# Tuning a minibinder for ribosomal protein bL25

A cysteine lies on an exposed strand of the target, large ribosomal subunit protein bL25 from Azobacteroides pseudotrichonymphae genomovar. CFP2. Around it, hydrophobic and polar side chains share the surface, with charged residues on nearby loops.

Target sequence: MKTFQLKGFRRDFLGKKAVKAYRKESLIPCVLYGGNENVIHFNVFRENLRKLVYTPDVFIVNLCIEEKLYLSILKEIQFHPVNDEILHVDFLRIFKNKPVIIEIPVVLEGLAEGIKAGGKLCSEMRKLKVKGFYKDFPERLVINVENLELGKTIQVGKLSFDNLELLNAKDNVVASVKLTRTARSTVSQ

Starting binder, 67 residues: DEIIREFRRALRIMKRAYKEKDYEEAWDALKPFLKALGKIKGMSKKEISKLNVKMFFAFIEEEDKKQ

The two are predicted to dock like this:
């Protein structure tokens, strides 16, 4: 899983007036929580935060606040409803010996048998919810679809990844090969 | 001489810790070297801490390029 280096500045002044002042200087208010510790309020430069937010990639964030390192993940983002500006970001602290739940992107690999038969490969879930230790998280979950036949599916319950627990319902469909108009005509004949 | 040995030791620990994805251990590995360096160059604790962040971020980014 990729890392992202982020420097934060502890926020001493809270509330709407202070937050408005910080945003004028291109600082976005953030919070860090987790690990049975008090919440840490901090600011991050908007430019650095944008590189973390506007991407499909999931990162382990090496967050440095007042010369101390916090391993974290991006948990929640508040966007302005009109102009899509980042208003506030929540970070969840993570630890070497504590499992955490994240969603990891799915990648389908191989040419499905159903495509050779004239079907269409459909990616039904773009991400899978997993529980595990952060060292075991891949950048993406690769699913081989070569044996996926026309009209068949791959469900969560048939998937297994080393040292990861899949949390999605076992009967959820991850990938399928569906009949197209052309394929349907061929099969009927 | 002794500082060079501390730097080499820190690098060895950081590379092993990075390979095991123990980023906190990699962060901590720089501290003995930076304390020794700071005493010789008369650096403040704030200056040492800023160098720690800079060196750690540079190390991680360089190692990420090798993957």
């Amino acid at each position: 899983m990729k890392t992202f280096q982020l420097k934060g500045f502890r926020r001493d002044f809270l509330g709407k007036k202070a937050v408005k002042a910080y945003r004028k200087e291109s600082l976005i208010p953030c919070v860090l929580y987790g690990g049975n510790e008090n919440v840490i309020h901090f600011n991050v430069f908007r430019e650095n935060l944008r590189k973390l937010v506007y991407t499909p990639d999931v990162f382990i964030v090496n967050l440095c606040i007042e010369e101390k390192l916090y391993l974290s993940i991006l948990k929640e983002i508040q966007f302005h409803p009109v102009n899509d500006e980042i208003l506030h970001v929540d970070f969840l602290r993570i630890f070497k010996n504590k499992p955490v739940i994240i969603e990891i992107p799915v990648v389908l690999e191989g040419l499905a048998e159903g495509i050779k038969a004239g079907g269409k490969l459909c990616s039904e879930m773009r991400k899978l919810k997993v529980k595990g230790f952060y060292k075991d998280f891949p950048e993406r979950l690769v699913i081989n679809v070569e044996n996926l036949e026309l009209g068949k599916t791959i469900q969560v319950g048939k998937l297994s990844f080393d040292n990861l627990e899949l949390l999605n319902a076992k009967d959820n469909v991850v990938a399928s090969v569906k009949l197209t108009r052309t394929a349907r005509s061929t099969v009927s004949q | 001489d002794e500082i060079i040995r501390e730097f080499r030791r820190a690098l060895r620990i950081m590379k092993r810790a990075y390979k095991e994805k123990d980023y906190e251990e990699a962060w901590d590995a720089l501290k003995p070297f930076l304390k020794a360096l700071g005493k010789i160059k008369g650096m403040s604790k704030k200056e040492i801490s800023k160098l720690n962040v800079k060196m750690f971020f540079a190390f991680i980014e360089e190692e990420d390029k090798k993957q």

Every structure and outcome here comes from computation, and no affinity has been measured.

The cysteine, target C64, meets binder W27 from helix 2 and V53 and F57 from helix 3. Helix 3 continues past target Q5 and T3, while the loop before helix 2 reaches target K96, Y134 and K135. Each step mutates the working design, meaning the best binder so far.

## Step 1: Y23A

What happens when this helix 2 tyrosine shrinks to alanine?

Prediction: Computed binding goes down sharply. Y23 rests against target T3, I60, L71 and Y134, and the alanine variant has no reliable placement. A methyl group probably cannot cover this largely hydrophobic patch, and Y23 stays.

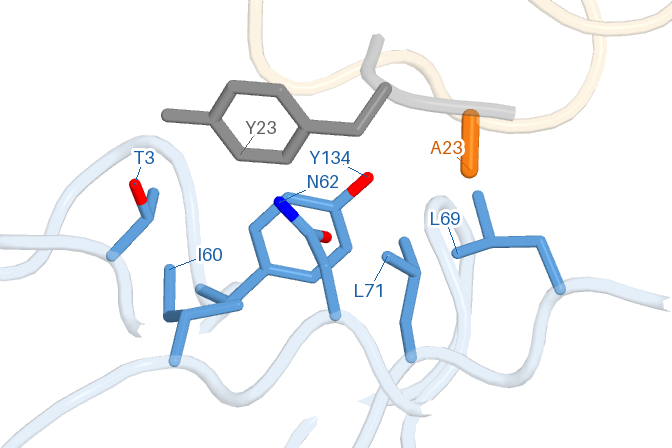
Y23A overlaid on the earlier pose, with the old side chain gray, the new one orange, and target residues including T3, I60, L71 and Y134 blue. Here and below, any dashes link polar atoms that lie close in one sampled model; some don't hold up in repeat predictions, and the text doesn't count them.

## Step 2: D22L

Can leucine replace the aspartate in the binder's loop?

Prediction: The mutation is expected to be severely damaging and is dropped. D22 forms a salt bridge with target K96, whereas the variant finds no convincing fit. Losing the charge pair is a likely cause.

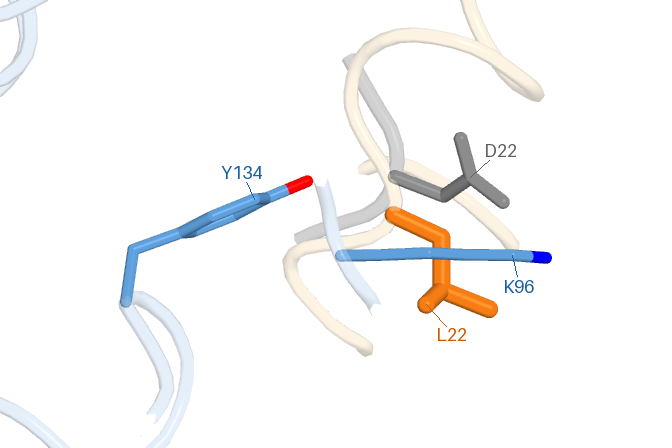
D22L beside target K96 and Y134.

## Step 3: I60M

How does methionine fare in place of isoleucine on helix 3?

Prediction: Computed binding goes up substantially, and M60 joins the working design. Binder I60 touches target Q5, while methionine reaches both Q5 and T3. Its longer, unbranched chain seems better able to lie along the strand.

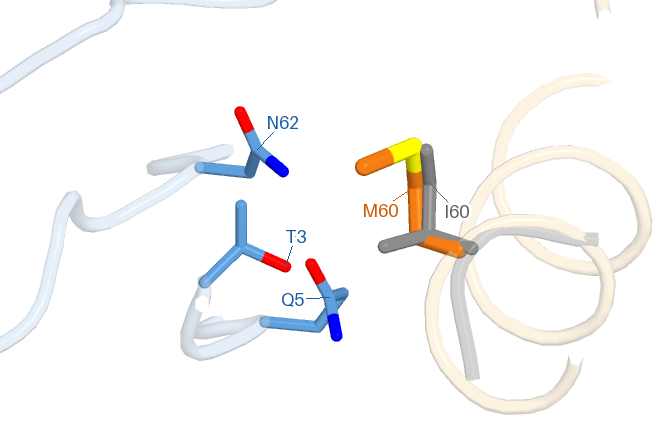
I60M with target T3, Q5 and N62.

## Step 4: V53R, E61K and D64N

What if helix 3 becomes more positive?

Prediction: Computed binding falls steeply, so none is kept. Beforehand, V53 touches target C64 and E67, E61 grazes target Q5, and D64 hydrogen-bonds to target T3. The variant's placement is uncertain, and this step cannot separate the mutations.

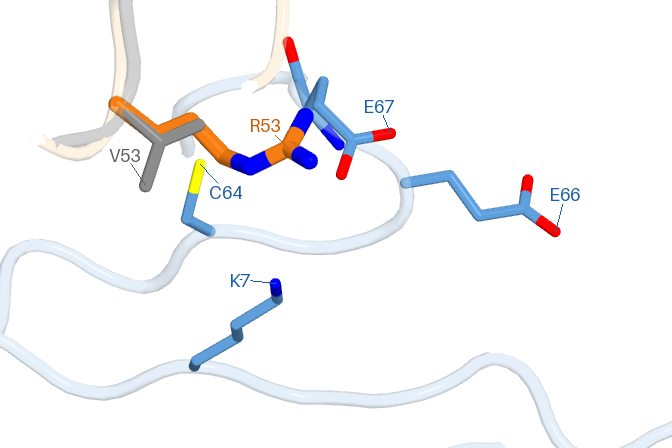
V53R overlaid on the earlier pose, near target K7, C64 and E67.

## Step 5: F57H

Can histidine stand in for phenylalanine on helix 3?

Prediction: The swap is predicted to be highly damaging, and F57 remains. Its ring lies against target Q5, L6 and C64, but histidine yields no dependable complex. A smaller, more polar ring may cover this surface poorly.

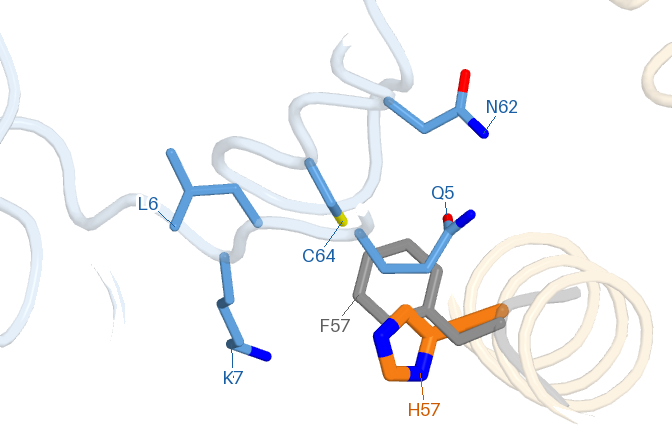
F57H facing target Q5, L6 and C64.

## Step 6: K21F, F57L and M60Q

What does an aromatic loop residue do alongside two helix 3 mutations?

Prediction: Computed binding drops far, and the set is discarded. In the working design, K21 meets target Y134 and K135, F57 covers target Q5, L6 and C64, and M60 spans target T3 and Q5. With no trustworthy pose afterward, the blame cannot be assigned.

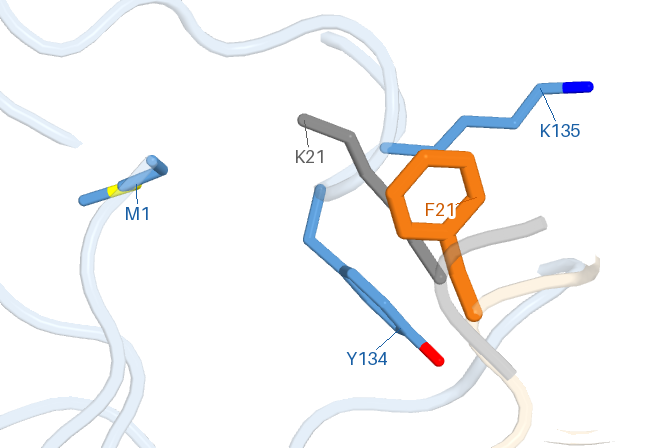
K21F near target M1, Y134 and K135.

## Step 7: Y23I, E24D and D64N

How do two smaller helix 2 residues combine with an amide on helix 3?

Prediction: Together they are predicted to be very damaging, leaving the working design unchanged. Y23 and E24 both touch target L71, and D64 bonds to target T3. The variant cannot be placed reliably, perhaps because packing around L71 thins.

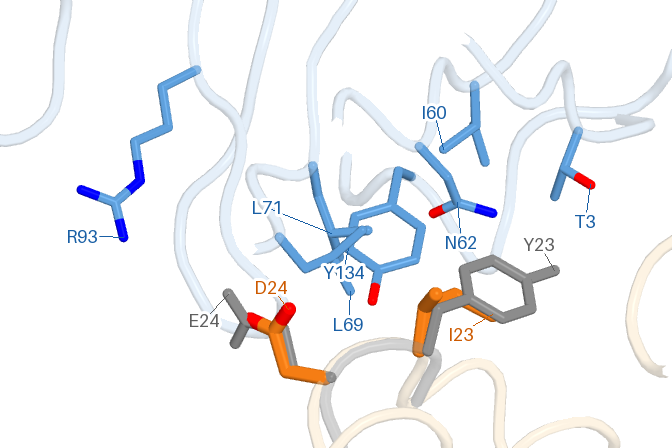
Y23I and E24D overlaid on the earlier pose, near target I60, L71 and Y134.

## Step 8: D64N

What does the amide do alone?

Prediction: Computed binding holds about level, so D64 stays. Asparagine preserves the hydrogen bonds to target T3, including its backbone, and binder E61 gains one to target Q5. The charge appears dispensable, so D64N alone does not explain steps 4 and 7.

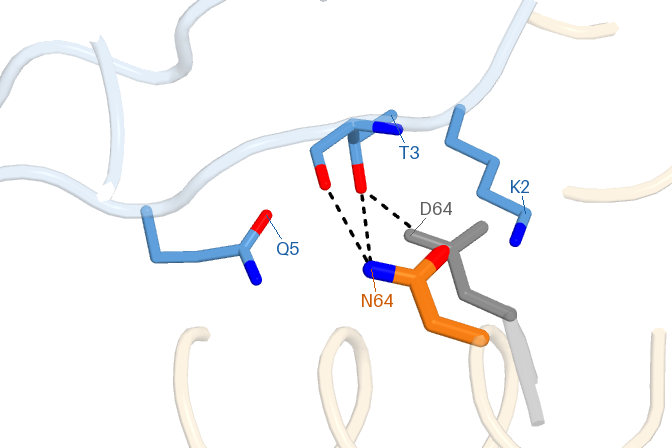
D64N beside target K2, T3 and Q5.

## Step 9: K21M

Does the loop lysine need its charge?

Prediction: Methionine is predicted to be tolerated, without enough gain to replace K21. Both residues form a backbone hydrogen bond to target Y134 and touch K135, and methionine also leans on Y134. A backbone bond needs no particular side chain, which may explain the tolerance.

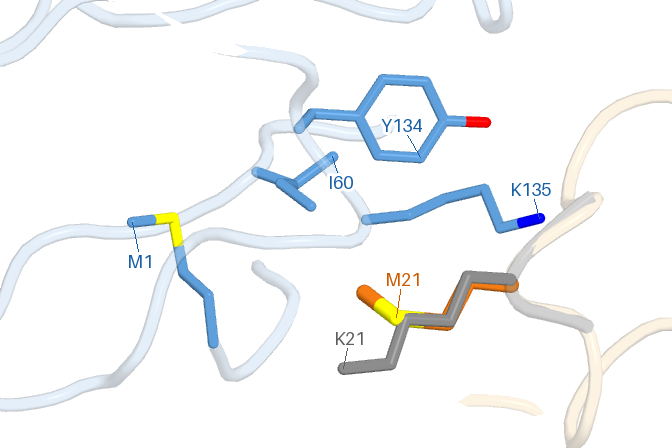
K21M with target Y134 and K135.

## Step 10: Y23I

Can isoleucine alone do the tyrosine's job?

Prediction: Computed binding goes down, though less than with alanine, and Y23 is retained. Isoleucine still touches target I60, L71 and Y134 but misses T3. Binder K21 also loses its bond to target Y134, and binder W27 loses target E67 and K68. The large ring may therefore help seat its neighbours.

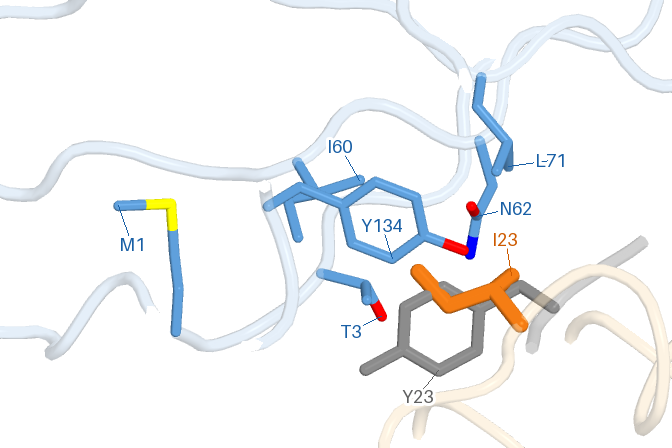
Y23I among target T3, I60, L71 and Y134.

## Step 11: K21G, M60I and D64E

What follows from a loop glycine, a restored isoleucine and a longer acid?

Prediction: Computed binding goes down heavily, and all three are set aside. The original residues touch target Y134, K135, T3 and Q5, while the variant has no clear pose. Undoing step 3 plausibly contributes, and glycine may loosen the loop.

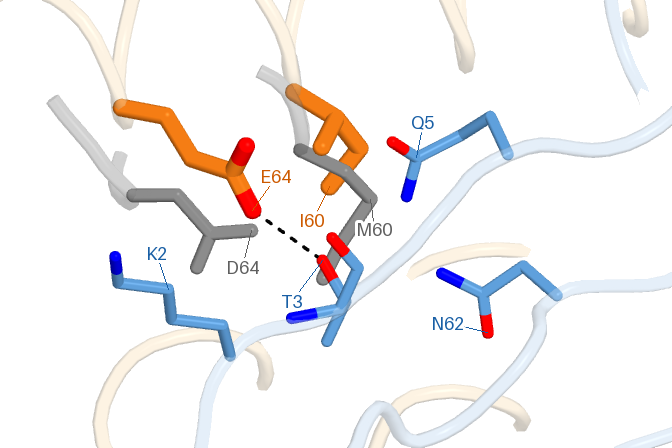
D64E and M60I near target K2, T3 and Q5.

## Step 12: D22E

What if the loop's acid grows by one carbon?

Prediction: Computed binding is essentially unchanged, and D22 stays. Glutamate keeps the salt bridge to target K96 and adds one to K135, but binder W27 loses target C64. Read alongside D22L, this suggests that charge matters more than length.

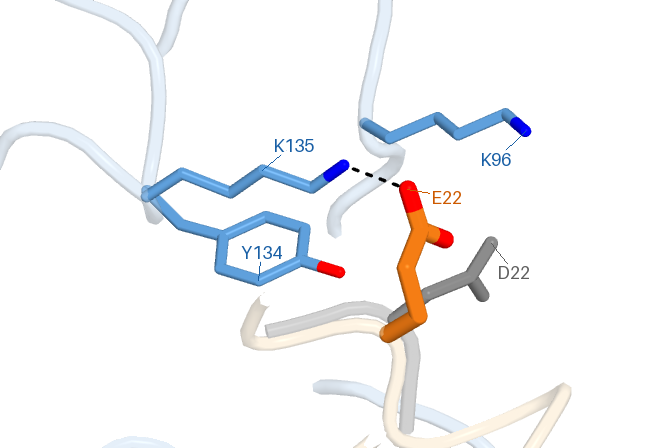
D22E with target K96, Y134 and K135.

## Step 13: I40L, V53T and D64E

How does a helix 2 leucine combine with threonine and glutamate on helix 3?

Prediction: The trio is predicted to be advantageous and enters the working design. Threonine, similar to valine in shape, still touches target C64 and now hydrogen-bonds to E67. Binder E64 keeps the bonds to target T3 and adds packing there. Position 40 makes no lasting target contact either way. The new contacts may explain the gain, but no mutation is isolated.

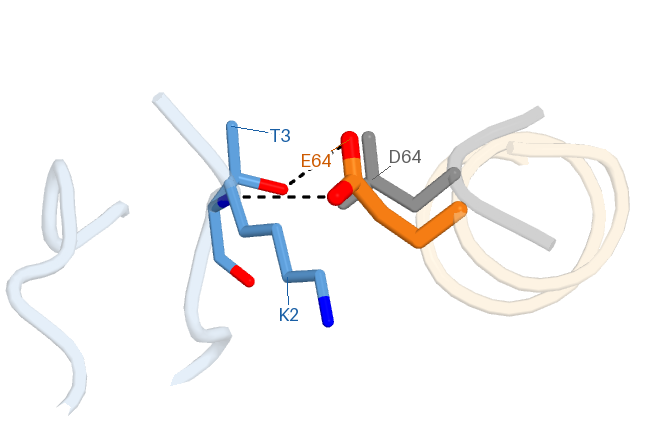
D64E beside target K2 and T3.

## Step 14: F57L

Is a non-aromatic hydrophobic residue enough at position 57?

Prediction: Computed binding plunges, so F57 is kept. Phenylalanine covers target Q5, L6 and C64, while leucine leaves the pose unresolved. Since histidine also fares badly, the site seems to need a ring that is both broad and nonpolar.

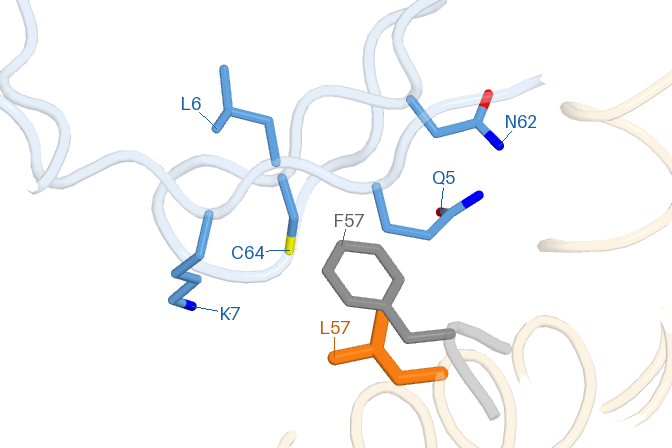
F57L facing target Q5, L6 and C64.

## Step 15: K50E

What does reversing this helix 3 charge do?

Prediction: The reversal is predicted to be tolerated, with little change, and K50 remains. Both side chains touch target E67, although glutamate brings like charges together. The contacts do not explain why this costs so little.

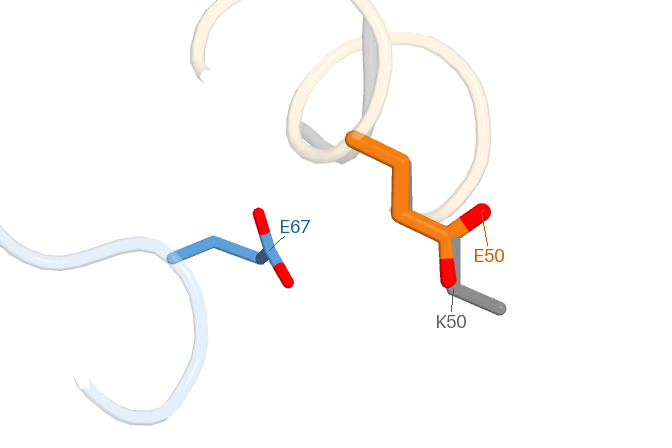
K50E next to target E67.

## Step 16: D22Y, T53F and F57L

What if two rings are added and another is removed?

Prediction: The combination is expected to be strongly damaging and is not adopted. The variant has no settled pose, and its side chains cannot supply D22's salt bridge to target K96 or T53's hydrogen bond to target E67. F57L alone could account for the drop.

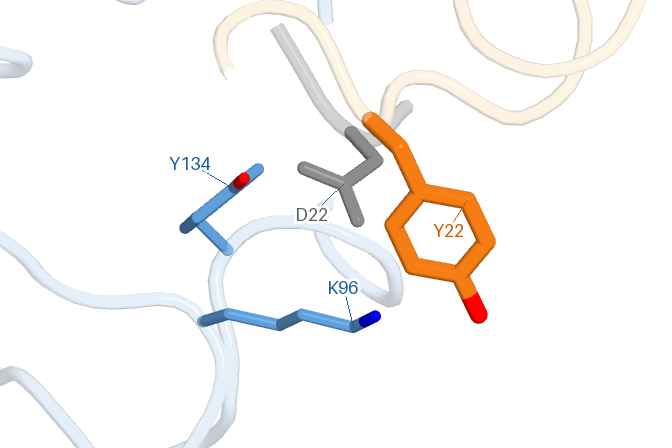
D22Y overlaid on the earlier pose, near target K96 and Y134.

## Step 17: T53R

How does arginine fare in place of the helix 3 threonine?

Prediction: Computed binding goes far down, and T53 stays. Threonine touches target C64 and bonds to E67, while the arginine variant lacks a credible pose. Arginine could in principle pair with E67, but it is probably too bulky here.

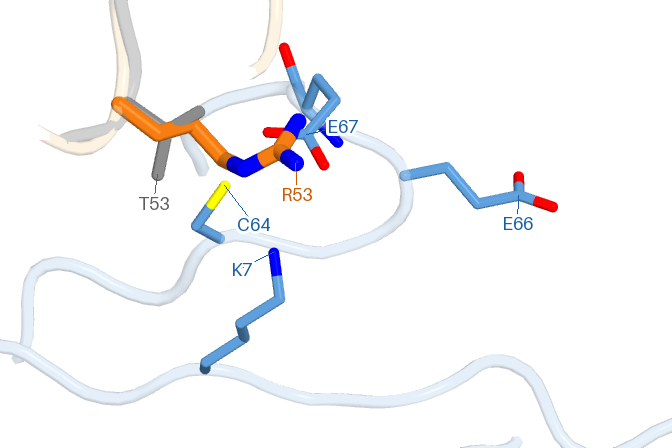
T53R overlaid on the earlier pose, near target K7, C64 and E67.

## The resulting design

The best design comes from step 13 and carries I40L, V53T, I60M and D64E. Its computed binding is far above the start's, and its interface is modelled with confidence.

Final sequence: DEIIREFRRALRIMKRAYKEKDYEEAWDALKPFLKALGKLKGMSKKEISKLNTKMFFAFMEEEEKKQ

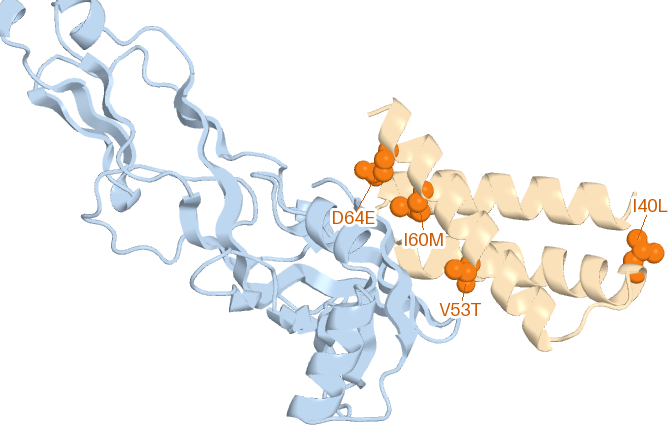
The final complex, with the target pale blue, the binder pale orange, and side chains that differ from the start as orange spheres.

## What this target wants

The predictions favor two aromatic anchors on the binder: Y23 against target T3, I60, L71 and Y134, and F57 against target Q5, L6 and C64. Binder W27 and F56 also pack on the target, though neither is tested.

Around these, they favor an acid at binder position 22 for target K96, methionine at 60 for target T3 and Q5, a compact residue at 53 beside target C64, and a hydrogen-bonding side chain at 64 for target T3. Binder positions 21 and 50 appear more forgiving.

They argue against shrinking either anchor, making position 57 polar, replacing the acid at 22 with a hydrophobic residue, or crowding position 53.